# Antibody recognition of an acidic helical surface on a DUF4351 protein

An acidic surface is a demanding partner. Carboxylates are well solvated, so a binder that covers them must replace their water with hydrogen bonds or opposite charges while still fitting the nonpolar groups between them. The target here, a DUF4351 domain-containing protein from Actinomycetes (possibly one domain of it), posed this problem to an antibody Fv. All structures and binding effects described here were computed, and none was measured.

Target sequence: MSVDLSFFRSETSQRLRAEGRAEGRAEDVLLILDTRGIEVPDAARERIASCTDLDELRTWLTRAVTATTADDLFTEPEA

Starting Fv: VH: QVQLQQPGTDLVKPGASVKLSCKASGYRFTVNYMHWVKQRPGQGLEWIGNILPLSGRVNQNEKFKNKATLTVDKSSSTAYMHLSSLTSEDSAVYYCAIRMVSGGYWGQGTTLTVSS VL: DIVMTQSQKFMSTSVGDRVSVTCKASQNVGSDLAWYQQKPGQSPKALIYSATNRYSGVPDRFTGSGSGTDFTLTISDVQSEDLTEYFCEQHYSLPYTFGGGTKLEIK

Structure prediction before any mutation:
Amino acid sequence: MSVDLSFFRSETSQRLRAEGRAEGRAEDVLLILDTRGIEVPDAARERIASCTDLDELRTWLTRAVTATTADDLFTEPEA
Amino acid sequence: QVQLQQPGTDLVKPGASVKLSCKASGYRFTVNYMHWVKQRPGQGLEWIGNILPLSGRVNQNEKFKNKATLTVDKSSSTAYMHLSSLTSEDSAVYYCAIRMVSGGYWGQGTTLTVSS
Amino acid sequence: DIVMTQSQKFMSTSVGDRVSVTCKASQNVGSDLAWYQQKPGQSPKALIYSATNRYSGVPDRFTGSGSGTDFTLTISDVQSEDLTEYFCEQHYSLPYTFGGGTKLEIK
């Protein structure tokens, strides 16, 4: 009984593409903050850069447009 | 493992220019500022400036504004510093460095000698 | 520019002693202060970040203290390999600046 190698290649390919999207979105968050002149401490920078959750990164991307500090990304806005 | 590789030495004539390199590996190059530091024998360390490879944004010590130009090549994960109009005052060891939560990492330094 | 002053260029000590290297900033730099060790012919090695925190792999005998303008690197139980040069660096505001260095020598 042989293992279906196309299954492994397809799952690996989808994972690599998801990792690439997360890396790209994290870079976009950091680019927005840099362009706006928002100081990003090393810990916050590493947290953003290493995030693999695309939904969380989308949230941070949206918040980066109006953030005044890096911590604003990680804090729910007041309703 | 984080590594910053620099050529060990360079010998140049006064008035010439040189482009120093720093090849990075073991971390995400695009999102970390690359710093450049000068050390003359018996002198302290002087911060020259930094560059964020993601945006190309440069922050530079005004003392070096007309001396040093910082660039990156993201595709090769290599940072460059171009030094112009060289004089004996430019003879020094030049380091590249990064600061991360995991550590502060420095290249081995390039010893630049400006000699007629 | 913020001037970082290490008033002692040289300090004599013995193996097993406790020694303190001082660094004074000309303006408040909060805790944006790092300490480096540099052995002859080598690149600097980062010891302390945020004024008080050891990087991973740095021996417990190295302790950073202070905030604002007055900072201290204390080496307890000095080892022979510690007899080298130490300098501070502020990264609170541009341009970042280094102290002039303090060399620890055998007494």

Residues are numbered sequentially along each chain, not by an antibody convention. The site lay on target helices, where E23, E27, D34, D42 and E46 mingled with L30, L31, several alanines and the basic R45. The starting Fv met it through its three heavy-chain CDR loops. Each mutant was made from the running best and compared with it.

Mutant 1. Heavy-chain R28E was predicted to bind far worse. In CDR-H1, the arginine had formed a salt bridge with target E27, lain against E23 and hydrogen-bonded to the backbone of E23 and A49. The mutant could not be placed reliably on the target, plausibly because a carboxylate here would be repelled by the two glutamates.

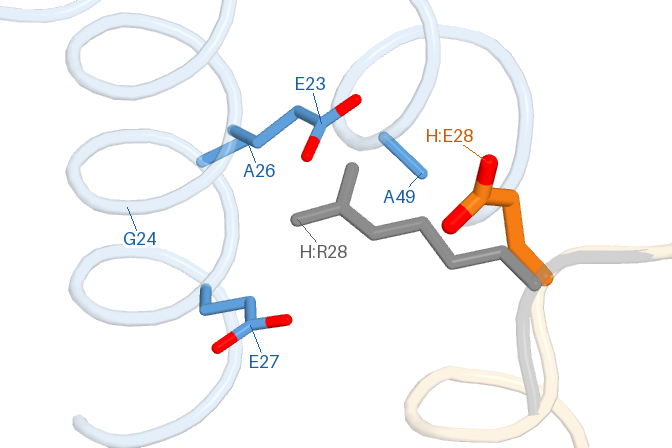
Heavy-chain R28E overlaid on the earlier pose near target E23, E27 and A49, with the old side chain gray, the new one orange and target residues blue. Dashes in these pictures mark polar contacts in a single prediction; the text counts only contacts that most of the models share.

Mutant 2. Heavy-chain L52K brought a large predicted loss. The CDR-H2 leucine had rested against target D34, and with lysine no dependable binding mode emerged. A nearby aspartate might seem to invite a positive charge, but the result suggested that the leucine's nonpolar fit mattered more.

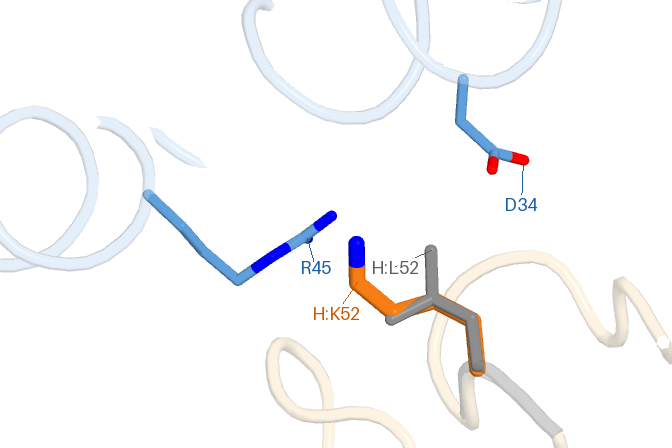
Heavy-chain L52K overlaid on the earlier pose, with target D34 and R45.

Mutant 3. Heavy-chain Y33F was predicted to strengthen binding. The CDR-H1 tyrosine had only grazed target D34, whereas phenylalanine lay against target R45. Removing the hydroxyl may have let the ring settle against the arginine, a common partner for aromatic groups. This mutant became the running best.

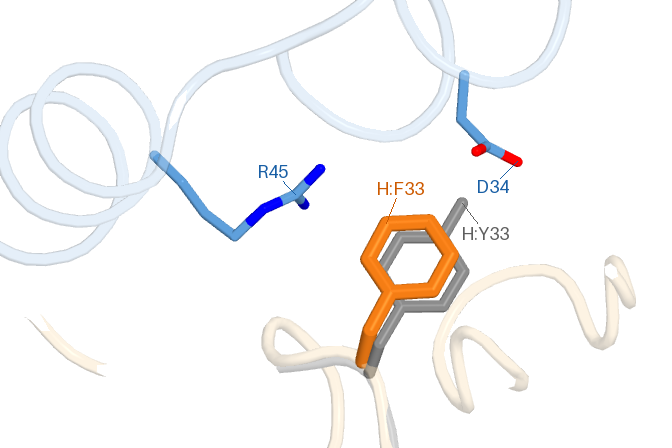
Heavy-chain Y33F with target D34 and R45.

Mutant 4. Heavy-chain R28V+L52H was predicted to weaken binding greatly. It removed both the arginine's bonds to target E23, E27 and A49 and the leucine's contact with D34. The complex could not be modelled with confidence, and the loss could not be assigned to either mutation.

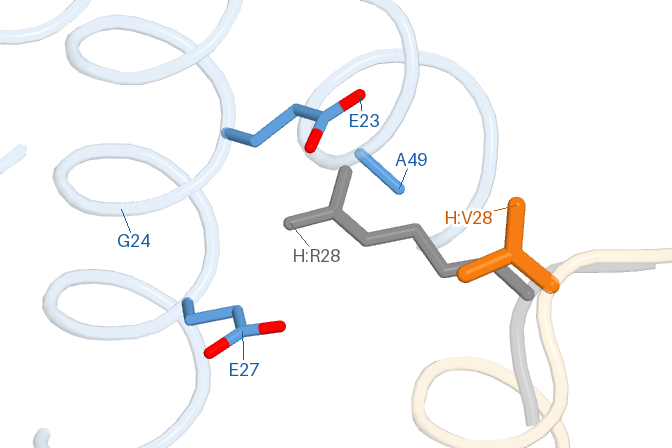
Heavy-chain R28V overlaid on the earlier pose, with target E23, E27 and A49.

Mutant 5. With heavy-chain R99E, the Fv was predicted to bind worse. The CDR-H3 arginine had lain against target D42. The mutant adopted a different pose, in which the glutamate hydrogen-bonded to target S13. Repulsion from D42 may have disfavored the original arrangement.

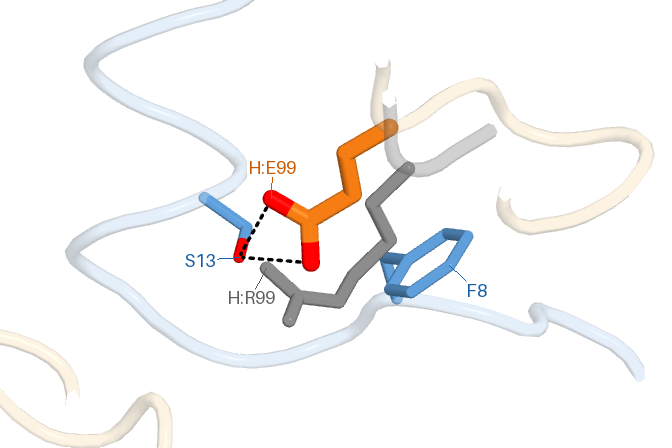
Heavy-chain R99E with target F8 and S13, the old binder overlaid on the new pose.

Mutant 6. Heavy-chain M100R + light-chain L94T gave a predicted gain. In CDR-H3, methionine had simply touched target E46; arginine kept that contact and added a salt bridge. Heavy-chain V31 also gained contact with target A49. Light-chain position 94, in CDR-L3, made no persistent contact before or after, so the salt bridge was the likelier cause, although the pair did not isolate it. Both mutations entered the running best.

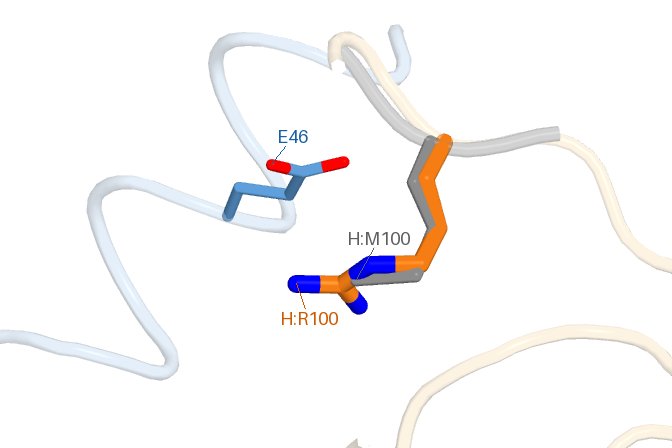
Heavy-chain M100R with target E46.

Mutant 7. Heavy-chain R100L was predicted to bind much worse. The arginine's packing and salt bridge with target E46 both disappeared, and leucine found no lasting partner. Shorter and uncharged, it presumably offered the carboxylate neither reach nor attraction.

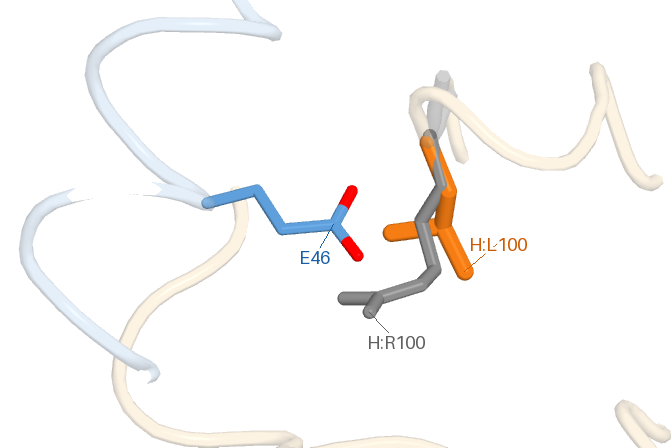
Heavy-chain R100L with target E46.

Mutant 8. A large predicted loss followed heavy-chain R28K+L52I. The arginine had contacted target E23 and the A49 backbone, and the leucine D34, but the mutant had no trustworthy pose. Conserving charge at one position and hydrophobicity at the other was not enough. Shape may have mattered, since isoleucine branches closer to the backbone than leucine, but the two effects were not separated.

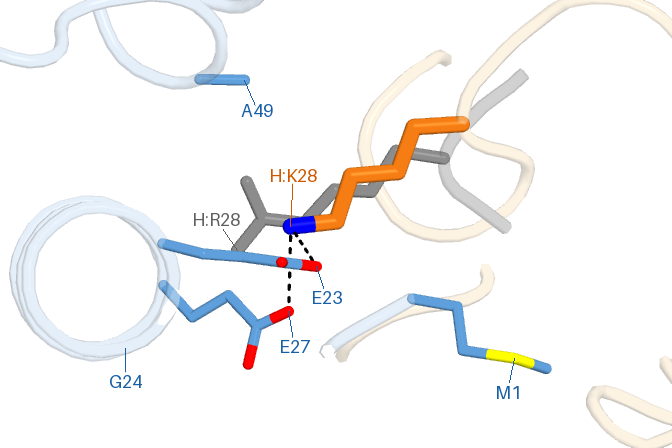
Heavy-chain R28K with target E23, E27 and A49.

Mutant 9. Heavy-chain N32Y was predicted to bind better. The CDR-H1 asparagine had scarcely reached target R45, whereas tyrosine lay against it and hydrogen-bonded to E46. A ring tipped with a hydroxyl could serve both neighbors, which apparently outweighed the packing lost between heavy-chain V31, R100 and V101 and target A49, E46 and A43, respectively. The mutation was kept in the running best.

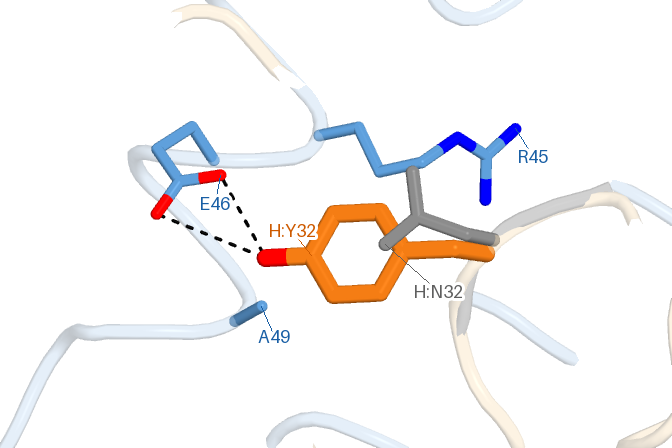
Heavy-chain N32Y with target R45, E46 and A49.

Mutant 10. Heavy-chain R28L left predicted binding about the same. Leucine still touched target E23 but gave up the arginine's salt bridge to it and the hydrogen bond to the A49 backbone. New contacts of heavy-chain V31 with target E27 and heavy-chain Y32 with target A49 may have compensated. A positive charge here thus appeared dispensable in this background, but the running best retained arginine.

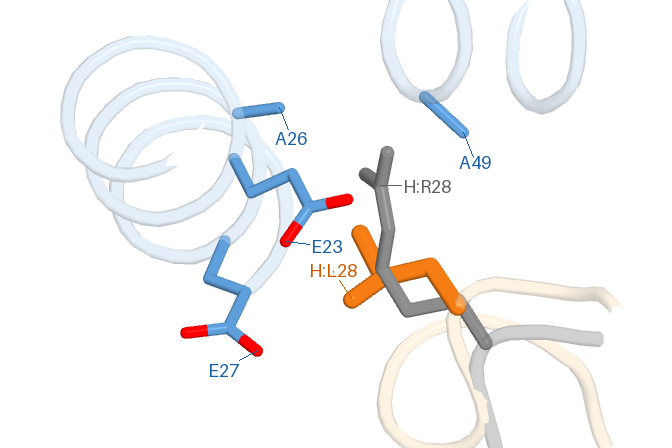
Heavy-chain R28L with target E23, E27 and A49.

Mutant 11. Heavy-chain R28L+L54V made little predicted difference. Position 28 again kept only its packing against target E23. In CDR-H2, L54 had spanned target E27, L30 and L31, and the shorter valine lost L30. Heavy-chain T30 and V31 gained packing against target E27, and heavy-chain Y32 against A49, perhaps offsetting the losses. Neither mutation was carried forward.

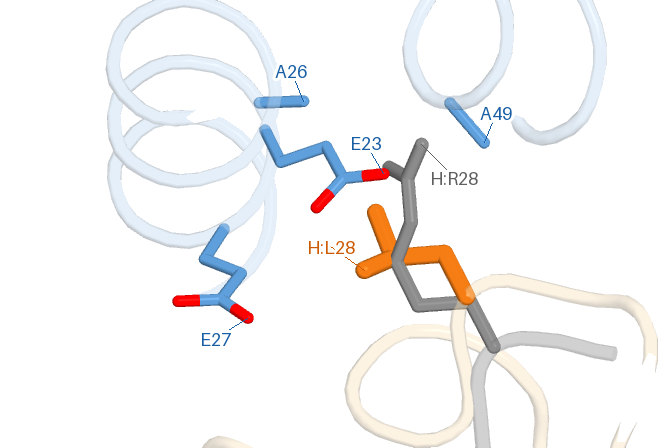
Heavy-chain R28L, from the double mutant, with target E23, E27 and A49.

Mutant 12. For heavy-chain V58T, predicted binding was essentially unchanged. Neither of these similarly shaped side chains held a contact with the target from this CDR-H2 position. Heavy-chain V101 regained contact with target A43 without evident benefit, and the running best stood.

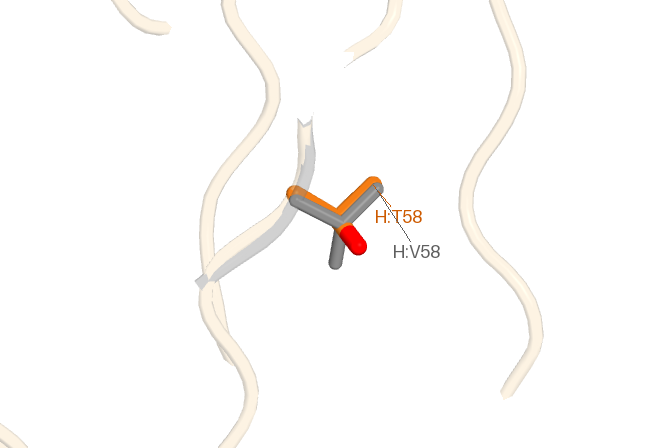
Heavy-chain V58T, with no target residue near enough to be drawn.

Mutant 13. Heavy-chain L52Y+L54V was predicted to weaken binding. Tyrosine kept the contact with target D34 and added a hydrogen bond to R45, while valine again lost L30. Heavy-chain V31 and V101 gained packing against target E27 and E46, respectively, so the contacts did not readily explain the loss. Since L54V had been tolerated alongside R28L, the bulky tyrosine was the likelier, though unproven, cause.

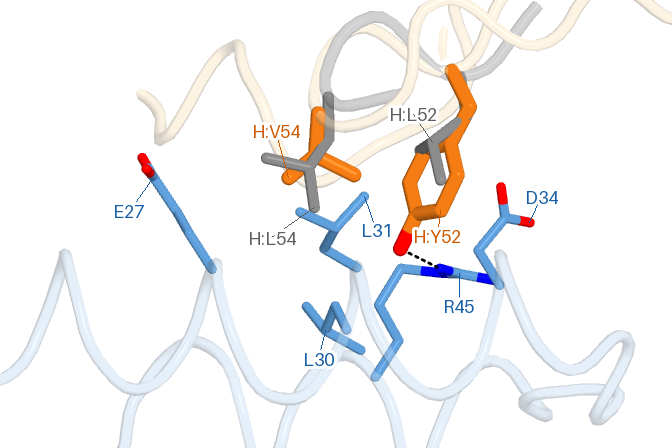
Heavy-chain L52Y+L54V with target E27, L30, L31, D34 and R45.

Mutant 14. Heavy-chain Y32E+R57N produced a severe predicted loss. The tyrosine had engaged target R45 and E46, and the CDR-H2 arginine had packed and salt-bridged with D34. No reliable pose was found without them. Adding an acid near E46 and removing a positive charge near D34 could each have contributed.

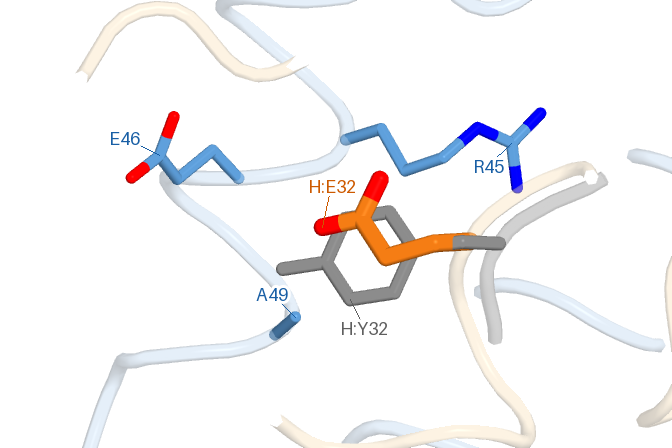
Heavy-chain Y32E with target R45, E46 and A49.

Mutant 15. Heavy-chain R99K+R100H was predicted to bind far worse. Lysine only brushed target D42, against which arginine had packed, and histidine replaced the salt bridge to E46 with a hydrogen bond. Heavy-chain V101 traded its contact with target D42 for one with E46. Lysine lacks arginine's broad guanidinium and histidine is mostly neutral, so either could have loosened the hold of CDR-H3.

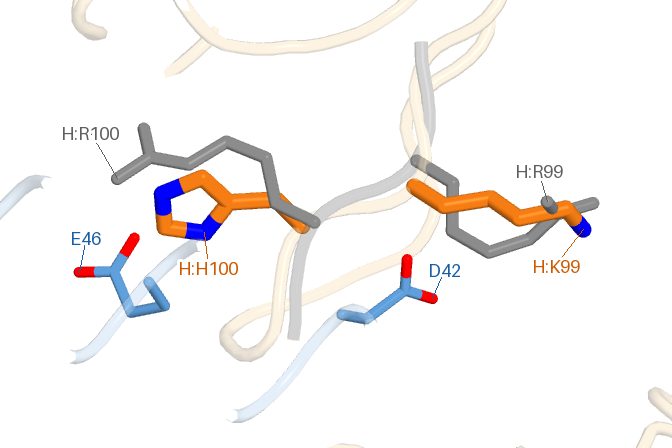
Heavy-chain R99K+R100H with target D42 and E46.

Mutant 16. Heavy-chain R100N led to a predicted loss. The salt bridge was gone and asparagine hardly reached target E46, although heavy-chain V101 gained contact with that glutamate. Polarity alone seemed a poor substitute for a long, positively charged side chain.

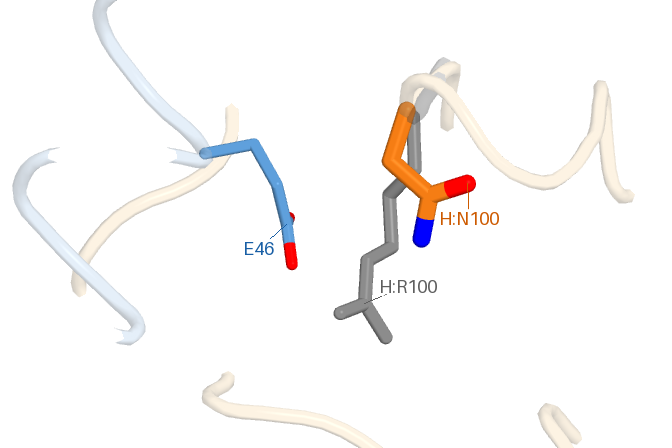
Heavy-chain R100N with target E46.

The best design overall was mutant 9, carrying heavy-chain N32Y+Y33F+M100R and light-chain L94T. It was predicted to bind far better than the starting Fv, and its interface was modelled with confidence.

Final Fv: VH: QVQLQQPGTDLVKPGASVKLSCKASGYRFTVYFMHWVKQRPGQGLEWIGNILPLSGRVNQNEKFKNKATLTVDKSSSTAYMHLSSLTSEDSAVYYCAIRRVSGGYWGQGTTLTVSS VL: DIVMTQSQKFMSTSVGDRVSVTCKASQNVGSDLAWYQQKPGQSPKALIYSATNRYSGVPDRFTGSGSGTDFTLTISDVQSEDLTEYFCEQHYSTPYTFGGGTKLEIK

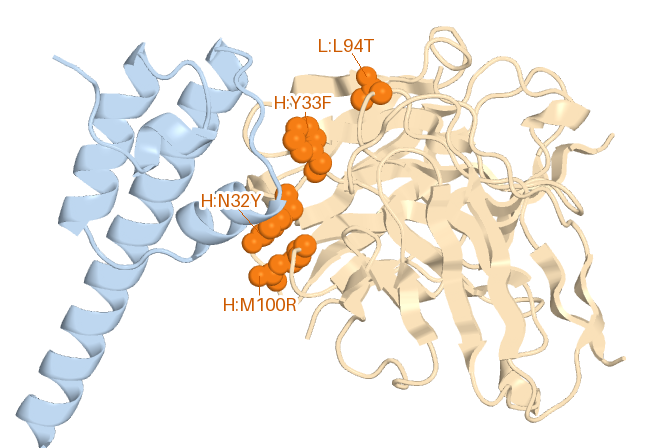
The final complex, with the target pale blue, the binder pale orange and side chains that differ from the start as orange spheres.

For this target, the predictions favored positive charges facing the acids and aromatic rings against the arginine, all supplied by the heavy chain. Heavy-chain R100 paired with target E46 and was preferred to leucine or asparagine, while heavy-chain R99 and V101 lay against target D42. Heavy-chain Y32 and F33 packed against target R45, with the tyrosine also bonding to E46. Heavy-chain R57 and S55 bonded to target D34, and heavy-chain T30 to E27, although their individual contributions were not tested.

Among the nonpolar contacts, the predictions favored keeping heavy-chain L52, since every mutant that replaced it fared worse, though only lysine was tried alone. Heavy-chain V31 and L54 covered the target's leucines, with valine tolerated at position 54 in one combination. Heavy-chain position 28 accepted arginine or leucine against target E23. The predictions argued against acids at heavy-chain positions 28 and 99, against shortening R100, and against assuming that a similar side chain or an extra hydrogen bond would guarantee a good fit.